Side-chain swaps in an antibody Fv against a DRBM domain-containing protein

The target was a DRBM domain-containing protein from Bacillaceae.

Target sequence: MQTIDIIDRRVSRFMNDYNDEIEMEIIKYPDYYKVVVMICQEEPPFKDFIGIGTDKRSGRRAARKALNDLYLEAYSE

Starting Fv, with each chain numbered sequentially: VH: QVQLQQSGAELMKPGASVKISCKSTGYTYITPLMEWIKQRPGHGLEWIGEINLENGLSNYNEKFKGKATFTADTSSNTAYMQLSSLTFEDSAVYYCARLTADFPTPDLAYWGQGTSVTVSS VL: DIVMTQSPSSLSASLGGRVTITCKASQDIIKKLGWYQHRPGKGPRLLIHYASRLAPGIPSRFSGGGSGRDYSFNISNLEPEDIATYYCLQSSLGYTFGGGTKLEIK

Predicted complex (target, then binder):
Amino acid sequence: MQTIDIIDRRVSRFMNDYNDEIEMEIIKYPDYYKVVVMICQEEPPFKDFIGIGTDKRSGRRAARKALNDLYLEAYSE
Amino acid sequence: QVQLQQSGAELMKPGASVKISCKSTGYTYITPLMEWIKQRPGHGLEWIGEINLENGLSNYNEKFKGKATFTADTSSNTAYMQLSSLTFEDSAVYYCARLTADFPTPDLAYWGQGTSVTVSS
Amino acid sequence: DIVMTQSPSSLSASLGGRVTITCKASQDIIKKLGWYQHRPGKGPRLLIHYASRLAPGIPSRFSGGGSGRDYSFNISNLEPEDIATYYCLQSSLGYTFGGGTKLEIK
Repeated sequence: MQTIDIIDRRVSRFMNDYNDEIEMEIIKYPDYYKVVVMICQEEPPFKDFIGIGTDKRSGRRAARKALNDLYLEAYSE
Repeated sequence: QVQLQQSGAELMKPGASVKISCKSTGYTYITPLMEWIKQRPGHGLEWIGEINLENGLSNYNEKFKGKATFTADTSSNTAYMQLSSLTFEDSAVYYCARLTADFPTPDLAYWGQGTSVTVSS
Repeated sequence: DIVMTQSPSSLSASLGGRVTITCKASQDIIKKLGWYQHRPGKGPRLLIHYASRLAPGIPSRFSGGGSGRDYSFNISNLEPEDIATYYCLQSSLGYTFGGGTKLEIK
């Protein structure tokens, strides 16, 4: 039985300028977009961070919010 | 150190409505989502849904659409879940939970203490 | 939806002993699996995240592992405080709890 009403889901992976692999999951619900971004590494030292964004109308805005949050946590010193 | 404090236990009659609160304090690495979980004896844990405390956007488990309604008061950092048209099946402990941004996955790092709702004649 | 099948549903073990609990996902969840402890009268507690990494403050007698669809959780040197129900939770697509494992210590 489906527990989440999802219109579309896409997952992509890319390397960023810090040479970290980023996984971005974009989920379109009937009413809004949710984006989860992650740095997830198999070997120490771990750089474990996630970012989350939601936006009523724009997957791009939700993704920007998620990435901004991730970058602030992972790369601000 | 995020702490989630939930409102107290409720004894309710069938057909009534109840509103449970969950207040977040401490803000290190917290994400904007609040998750709600039901624990009914003999049925394990069930995810009810989530609300984004910054913009009010909510997503519900299909099973709980029409039963649960989420709201939030951003100024007090408090989330609310209302359960309507209570039946004996709504007797459970209800938890709020939150993710932390410094984990590798969106796991539920912080949990409230639970709110017991008992529906009886 | 991702279905999580948790085994066993209950078990009984001796103090100082060791137990193993498993969860199988209906599809690859890429280690997006957490293990949670739920003791009576307390809120659930995250023990393990990313399949194998201890959450902060959790003793090393708790451990986890696995990948793909198949995951395991172990408690060694069982203590009376370990009497609880244990759940896996997948976070790869929404959230799905396993059915739970009630641990009793005899």

All structures and binding effects here were predicted by computation, and none was measured.

The heavy Y29->S variant's predicted affinity for the target increased. In CDR-H1, the tyrosine had rested against target F49 and E73, whereas the serine held no steady contact. Heavy P106 gained contact with target I50, while light K31 and light Y50 lost their bonds to target E42, and light L93 left target I6. Removing the ring may have let the Fv settle differently, but the contacts did not explain the gain. This variant became the current lead.

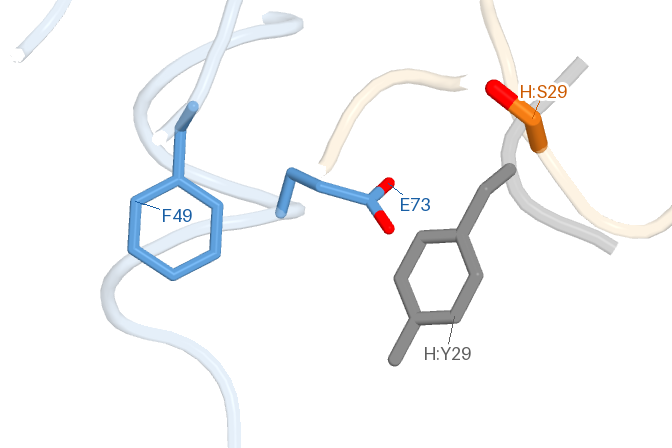
Heavy Y29->S beside target F49 and E73, with the old side chain gray, the new one orange and target residues blue. Throughout, dashed lines are the polar contacts of just the one model drawn; a bond that most other predictions lack is treated as absent in the text.

For heavy A101->K, in CDR-H3, computed binding was down. Like the alanine, the lysine made a backbone hydrogen bond with target I50 and touched target E73, and it added a salt bridge to target D69. A few contacts formed elsewhere, but heavy E54 lost its salt bridge to target K65, which may have offset the gains. The swap was dropped.

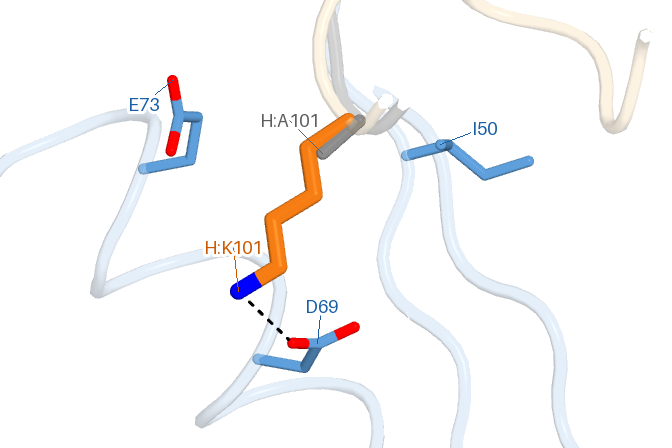
Heavy A101->K with target I50, D69 and E73.

The Fv carrying heavy N59->W fell far below the current lead in modelled binding. This CDR-H2 asparagine had lain against target Y29 and hydrogen-bonded to it. With tryptophan, the complex could not be modelled reliably, perhaps because the large ring did not fit a site suited to a small polar group.

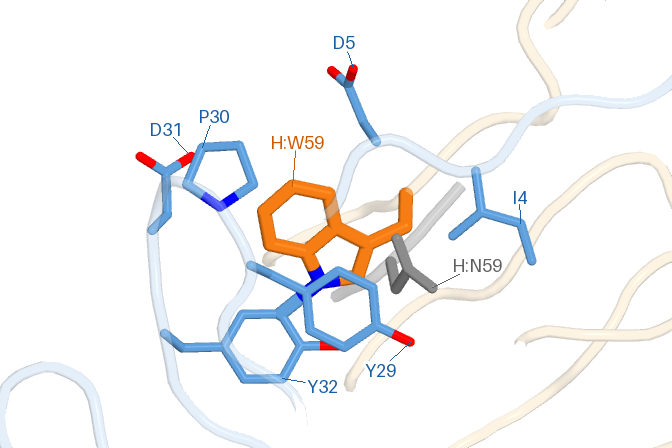
Heavy N59->W among target I4, D5, Y29 and Y32.

The heavy F103->T variant's predicted affinity decreased sharply. The CDR-H3 phenylalanine had only grazed target D48, F49 and I50. Threonine touched target I50 and made a backbone hydrogen bond with target D48, but heavy P104 and P106 came away from target C40 and I50, respectively. A larger hydrophobic side chain may have helped shape the loop despite making little direct contact.

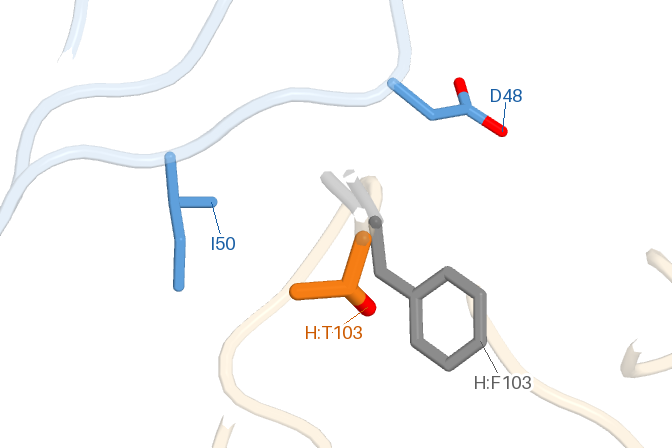
Heavy F103->T with target D48 and I50.

The call for light Y50->S was that predicted binding was far down. The CDR-L2 tyrosine had leaned on target C40, and the serine variant had no dependable binding geometry. Serine retained a hydroxyl but probably lacked the reach and packing surface of the ring.

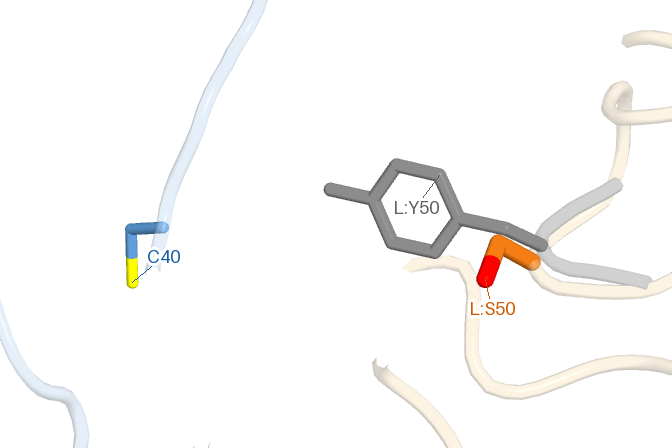
Light Y50->S next to target C40.

With heavy N55->D, the Fv outperformed the current lead in computed binding. The CDR-H2 asparagine had hydrogen-bonded to both the backbone and the side chain of target T54, and aspartate kept only the side-chain bond. Elsewhere, heavy S29 gained a hydrogen bond to target E73, heavy N59 met target Y32 and heavy E62 met target Q2, while the bridge from heavy E54 to target K65 disappeared. The benefit may have come from these scattered adjustments, or from the carboxylate being a stronger hydrogen-bond acceptor. The swap was carried forward.

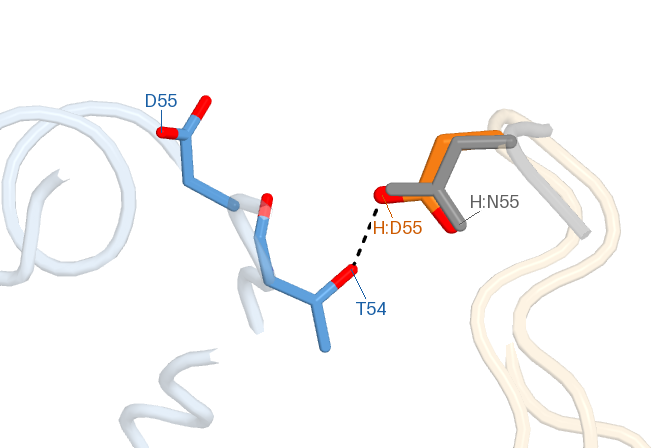
Heavy N55->D with target T54 and D55.

The heavy L57->M variant's expected affinity decreased greatly. This CDR-H2 leucine had nestled against target Y32, T54, D55 and K56. Methionine is similarly hydrophobic, yet it gave no trustworthy model of the complex, suggesting that leucine's compact, branched shape mattered.

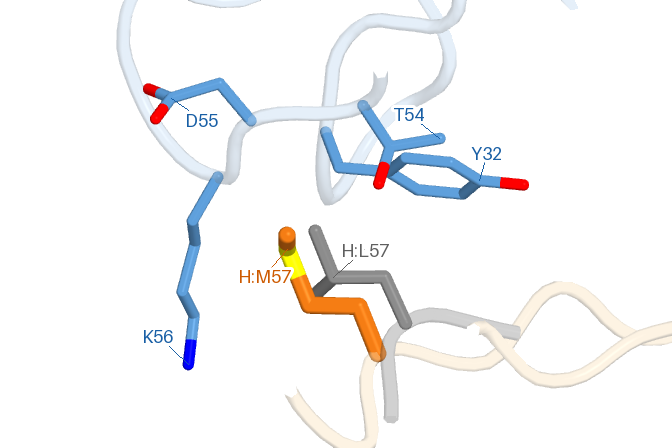
Heavy L57->M with target Y32, T54, D55 and K56.

For heavy L57->P, modelled binding was also far down, and the Fv could not be placed on the target with confidence. Proline probably could not cover the patch that leucine had filled, and its constrained backbone may also have distorted the loop. Leucine stayed.

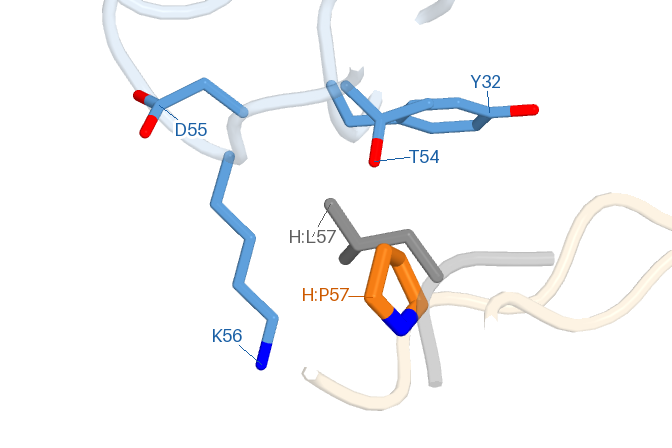
Heavy L57->P with target Y32, T54, D55 and K56.

The variant carrying light K32->I trailed the current lead by a wide margin in predicted binding. The CDR-L1 lysine had formed a salt bridge with target E23, and no reliable complex emerged with isoleucine. A short hydrophobic side chain would presumably leave that carboxylate without its partner.

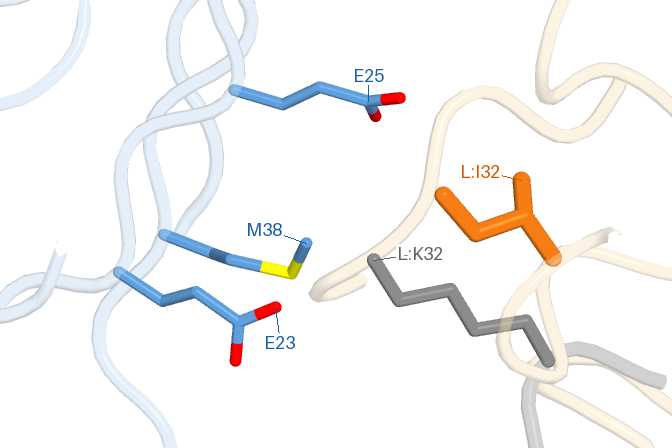
Light K32->I near target E23, E25 and M38.

The heavy D102->K variant's predicted affinity increased. The CDR-H3 aspartate had held a negative charge close to target E73. Lysine formed a salt bridge with that glutamate and lay against target F49. Heavy F103 also gained a backbone hydrogen bond with target I50, and light Y50 recovered its hydrogen bond to target E42. Turning repulsion into attraction was the likeliest explanation, and the swap joined the current lead.

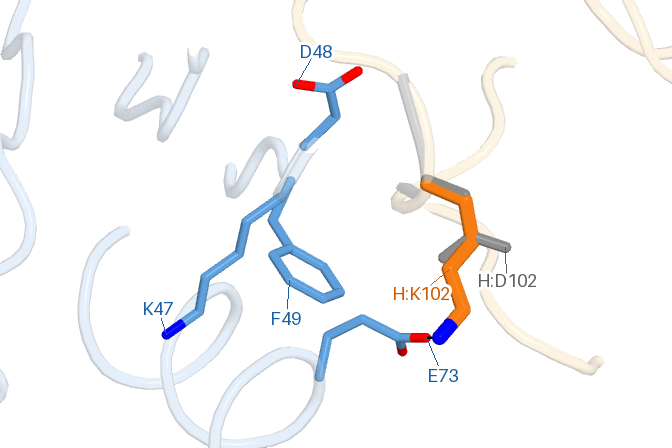
Heavy D102->K with target K47, D48, F49 and E73.

When heavy A101->K was tried on this background, computed binding was flat. The lysine again kept the contacts with target I50 and E73 and added a salt bridge to target D69. This time there was no bridge from heavy E54 to lose, which might explain the milder result, although the neighbouring charge had also changed. On neither background did the extra ion pair bring a predicted gain, so alanine stayed.

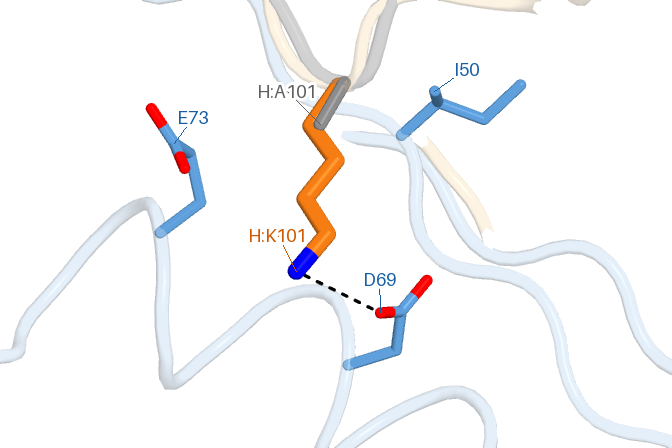
Heavy A101->K beside target I50, D69 and E73.

The Fv carrying heavy L33->I roughly matched the current lead in modelled binding. Both isomers touched target I52 from CDR-H1. Heavy W47 picked up a contact with target T3, while light L93 lost one with target I6. This hydrophobic site seemed to accept either branching pattern, and the swap was not kept.

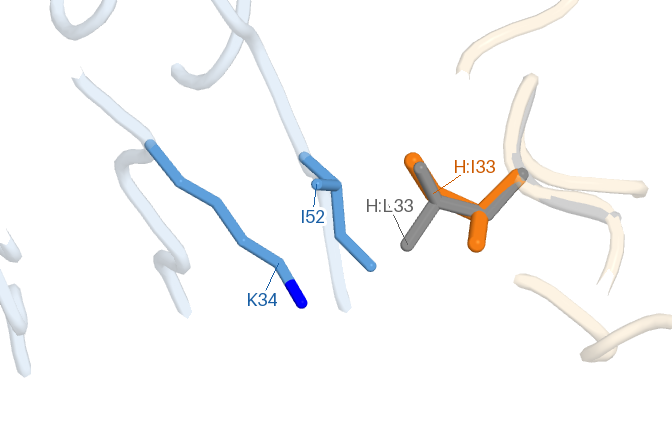
Heavy L33->I with target K34 and I52.

The light S92->A variant's predicted affinity was maintained. The CDR-L3 serine had hydrogen-bonded through its backbone to target R9, whereas alanine only brushed target R9 and E25. Neither that bond nor the hydroxyl appeared to contribute much. The current lead was unchanged.

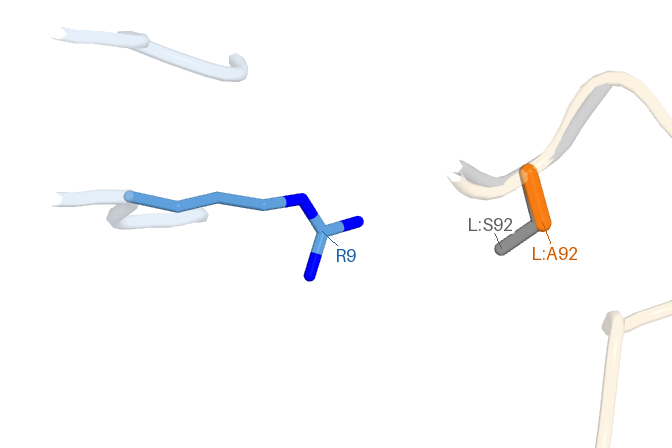
Light S92->A next to target R9.

The call for heavy F103->I was that expected binding was flat. Both residues made the same backbone hydrogen bond with target I50. Isoleucine and threonine both branch near the backbone, so their different outcomes suggested that this CDR-H3 position needed hydrophobic bulk, though not necessarily a ring. Phenylalanine was retained.

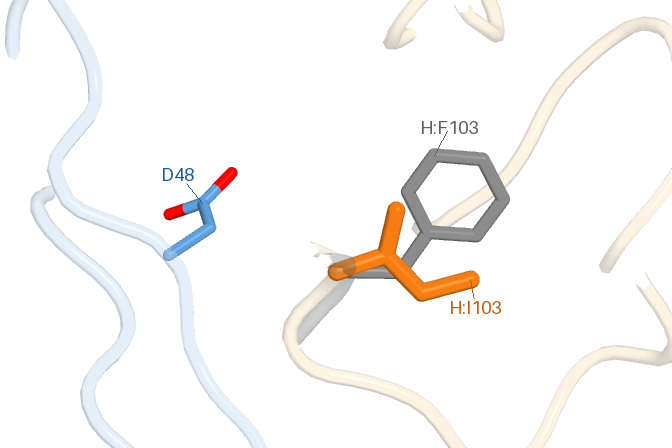
Heavy F103->I next to target D48.

With heavy L57->F, the Fv greatly underperformed the current lead in predicted binding. Phenylalanine still touched target D55 and K56 but lost target Y32 and T54. Heavy I30 gained contacts with target D69 and L72, while heavy T31 left target I52. The hydrogen bonds from heavy S29 to target E73 and from heavy F103 to target I50 also broke. The ring probably fitted leucine's site poorly and shifted the neighbouring loops.

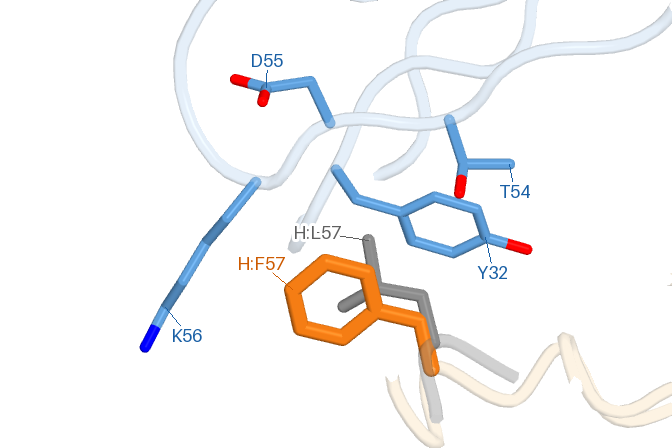
Heavy L57->F with target Y32, T54, D55 and K56.

The light R53->V variant's computed affinity decreased steeply. From CDR-L2, the arginine had hydrogen-bonded to the backbone of target Q41, rested on target F46 and formed a salt bridge with target D48. Valine yielded no credible bound structure, probably because it had neither the length nor the charged, hydrogen-bonding tip for those roles.

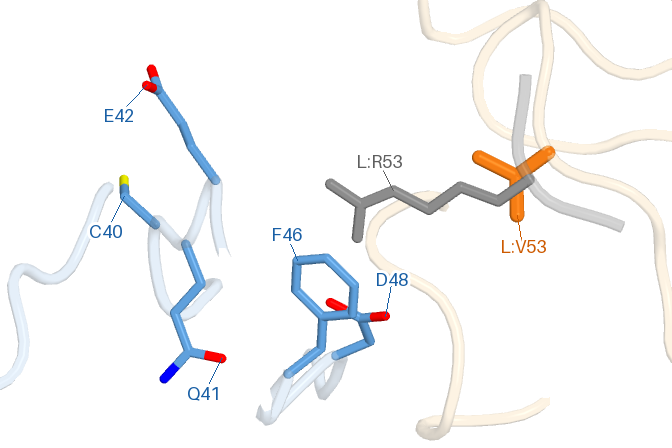
Light R53->V among target Q41, E42, F46 and D48.

The best design overall carried heavy Y29->S + heavy N55->D + heavy D102->K. Its predicted binding was far better than that of the starting Fv, and its interface was modelled with confidence.

Final Fv: VH: QVQLQQSGAELMKPGASVKISCKSTGYTSITPLMEWIKQRPGHGLEWIGEINLEDGLSNYNEKFKGKATFTADTSSNTAYMQLSSLTFEDSAVYYCARLTAKFPTPDLAYWGQGTSVTVSS VL: DIVMTQSPSSLSASLGGRVTITCKASQDIIKKLGWYQHRPGKGPRLLIHYASRLAPGIPSRFSGGGSGRDYSFNISNLEPEDIATYYCLQSSLGYTFGGGTKLEIK

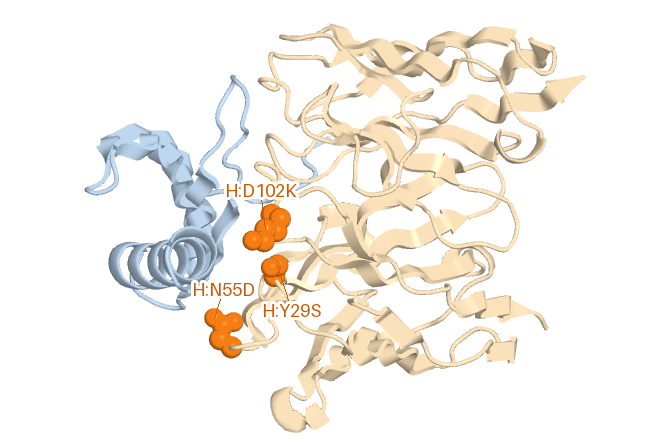
The whole final complex, with the target pale blue, the Fv pale orange and the side chains that differ from the start as orange spheres.

Taken together, the predictions favored positive side chains facing the target's acidic residues: light K32 at target E23, light R53 at target D48 and heavy K102 at target E73. Lysine at heavy 101, reaching target D69, brought no benefit. They also favored a close fit in CDR-H2, with heavy L57 on the patch of target Y32 and T54 to K56, heavy D55 bonding to target T54, and the small, polar heavy N59 at target Y29. Tyrosine was preferred at light 50 against target C40, serine over tyrosine at heavy 29, and a sizeable hydrophobic residue at heavy 103. Conservative swaps at heavy 33 and light 92 were tolerated.

The predictions argued against trading light K32 or R53 for hydrophobic residues, leaving an acid at heavy 102, shrinking light Y50, placing tryptophan at heavy 59 or threonine at heavy 103, and replacing heavy L57, even with methionine or phenylalanine.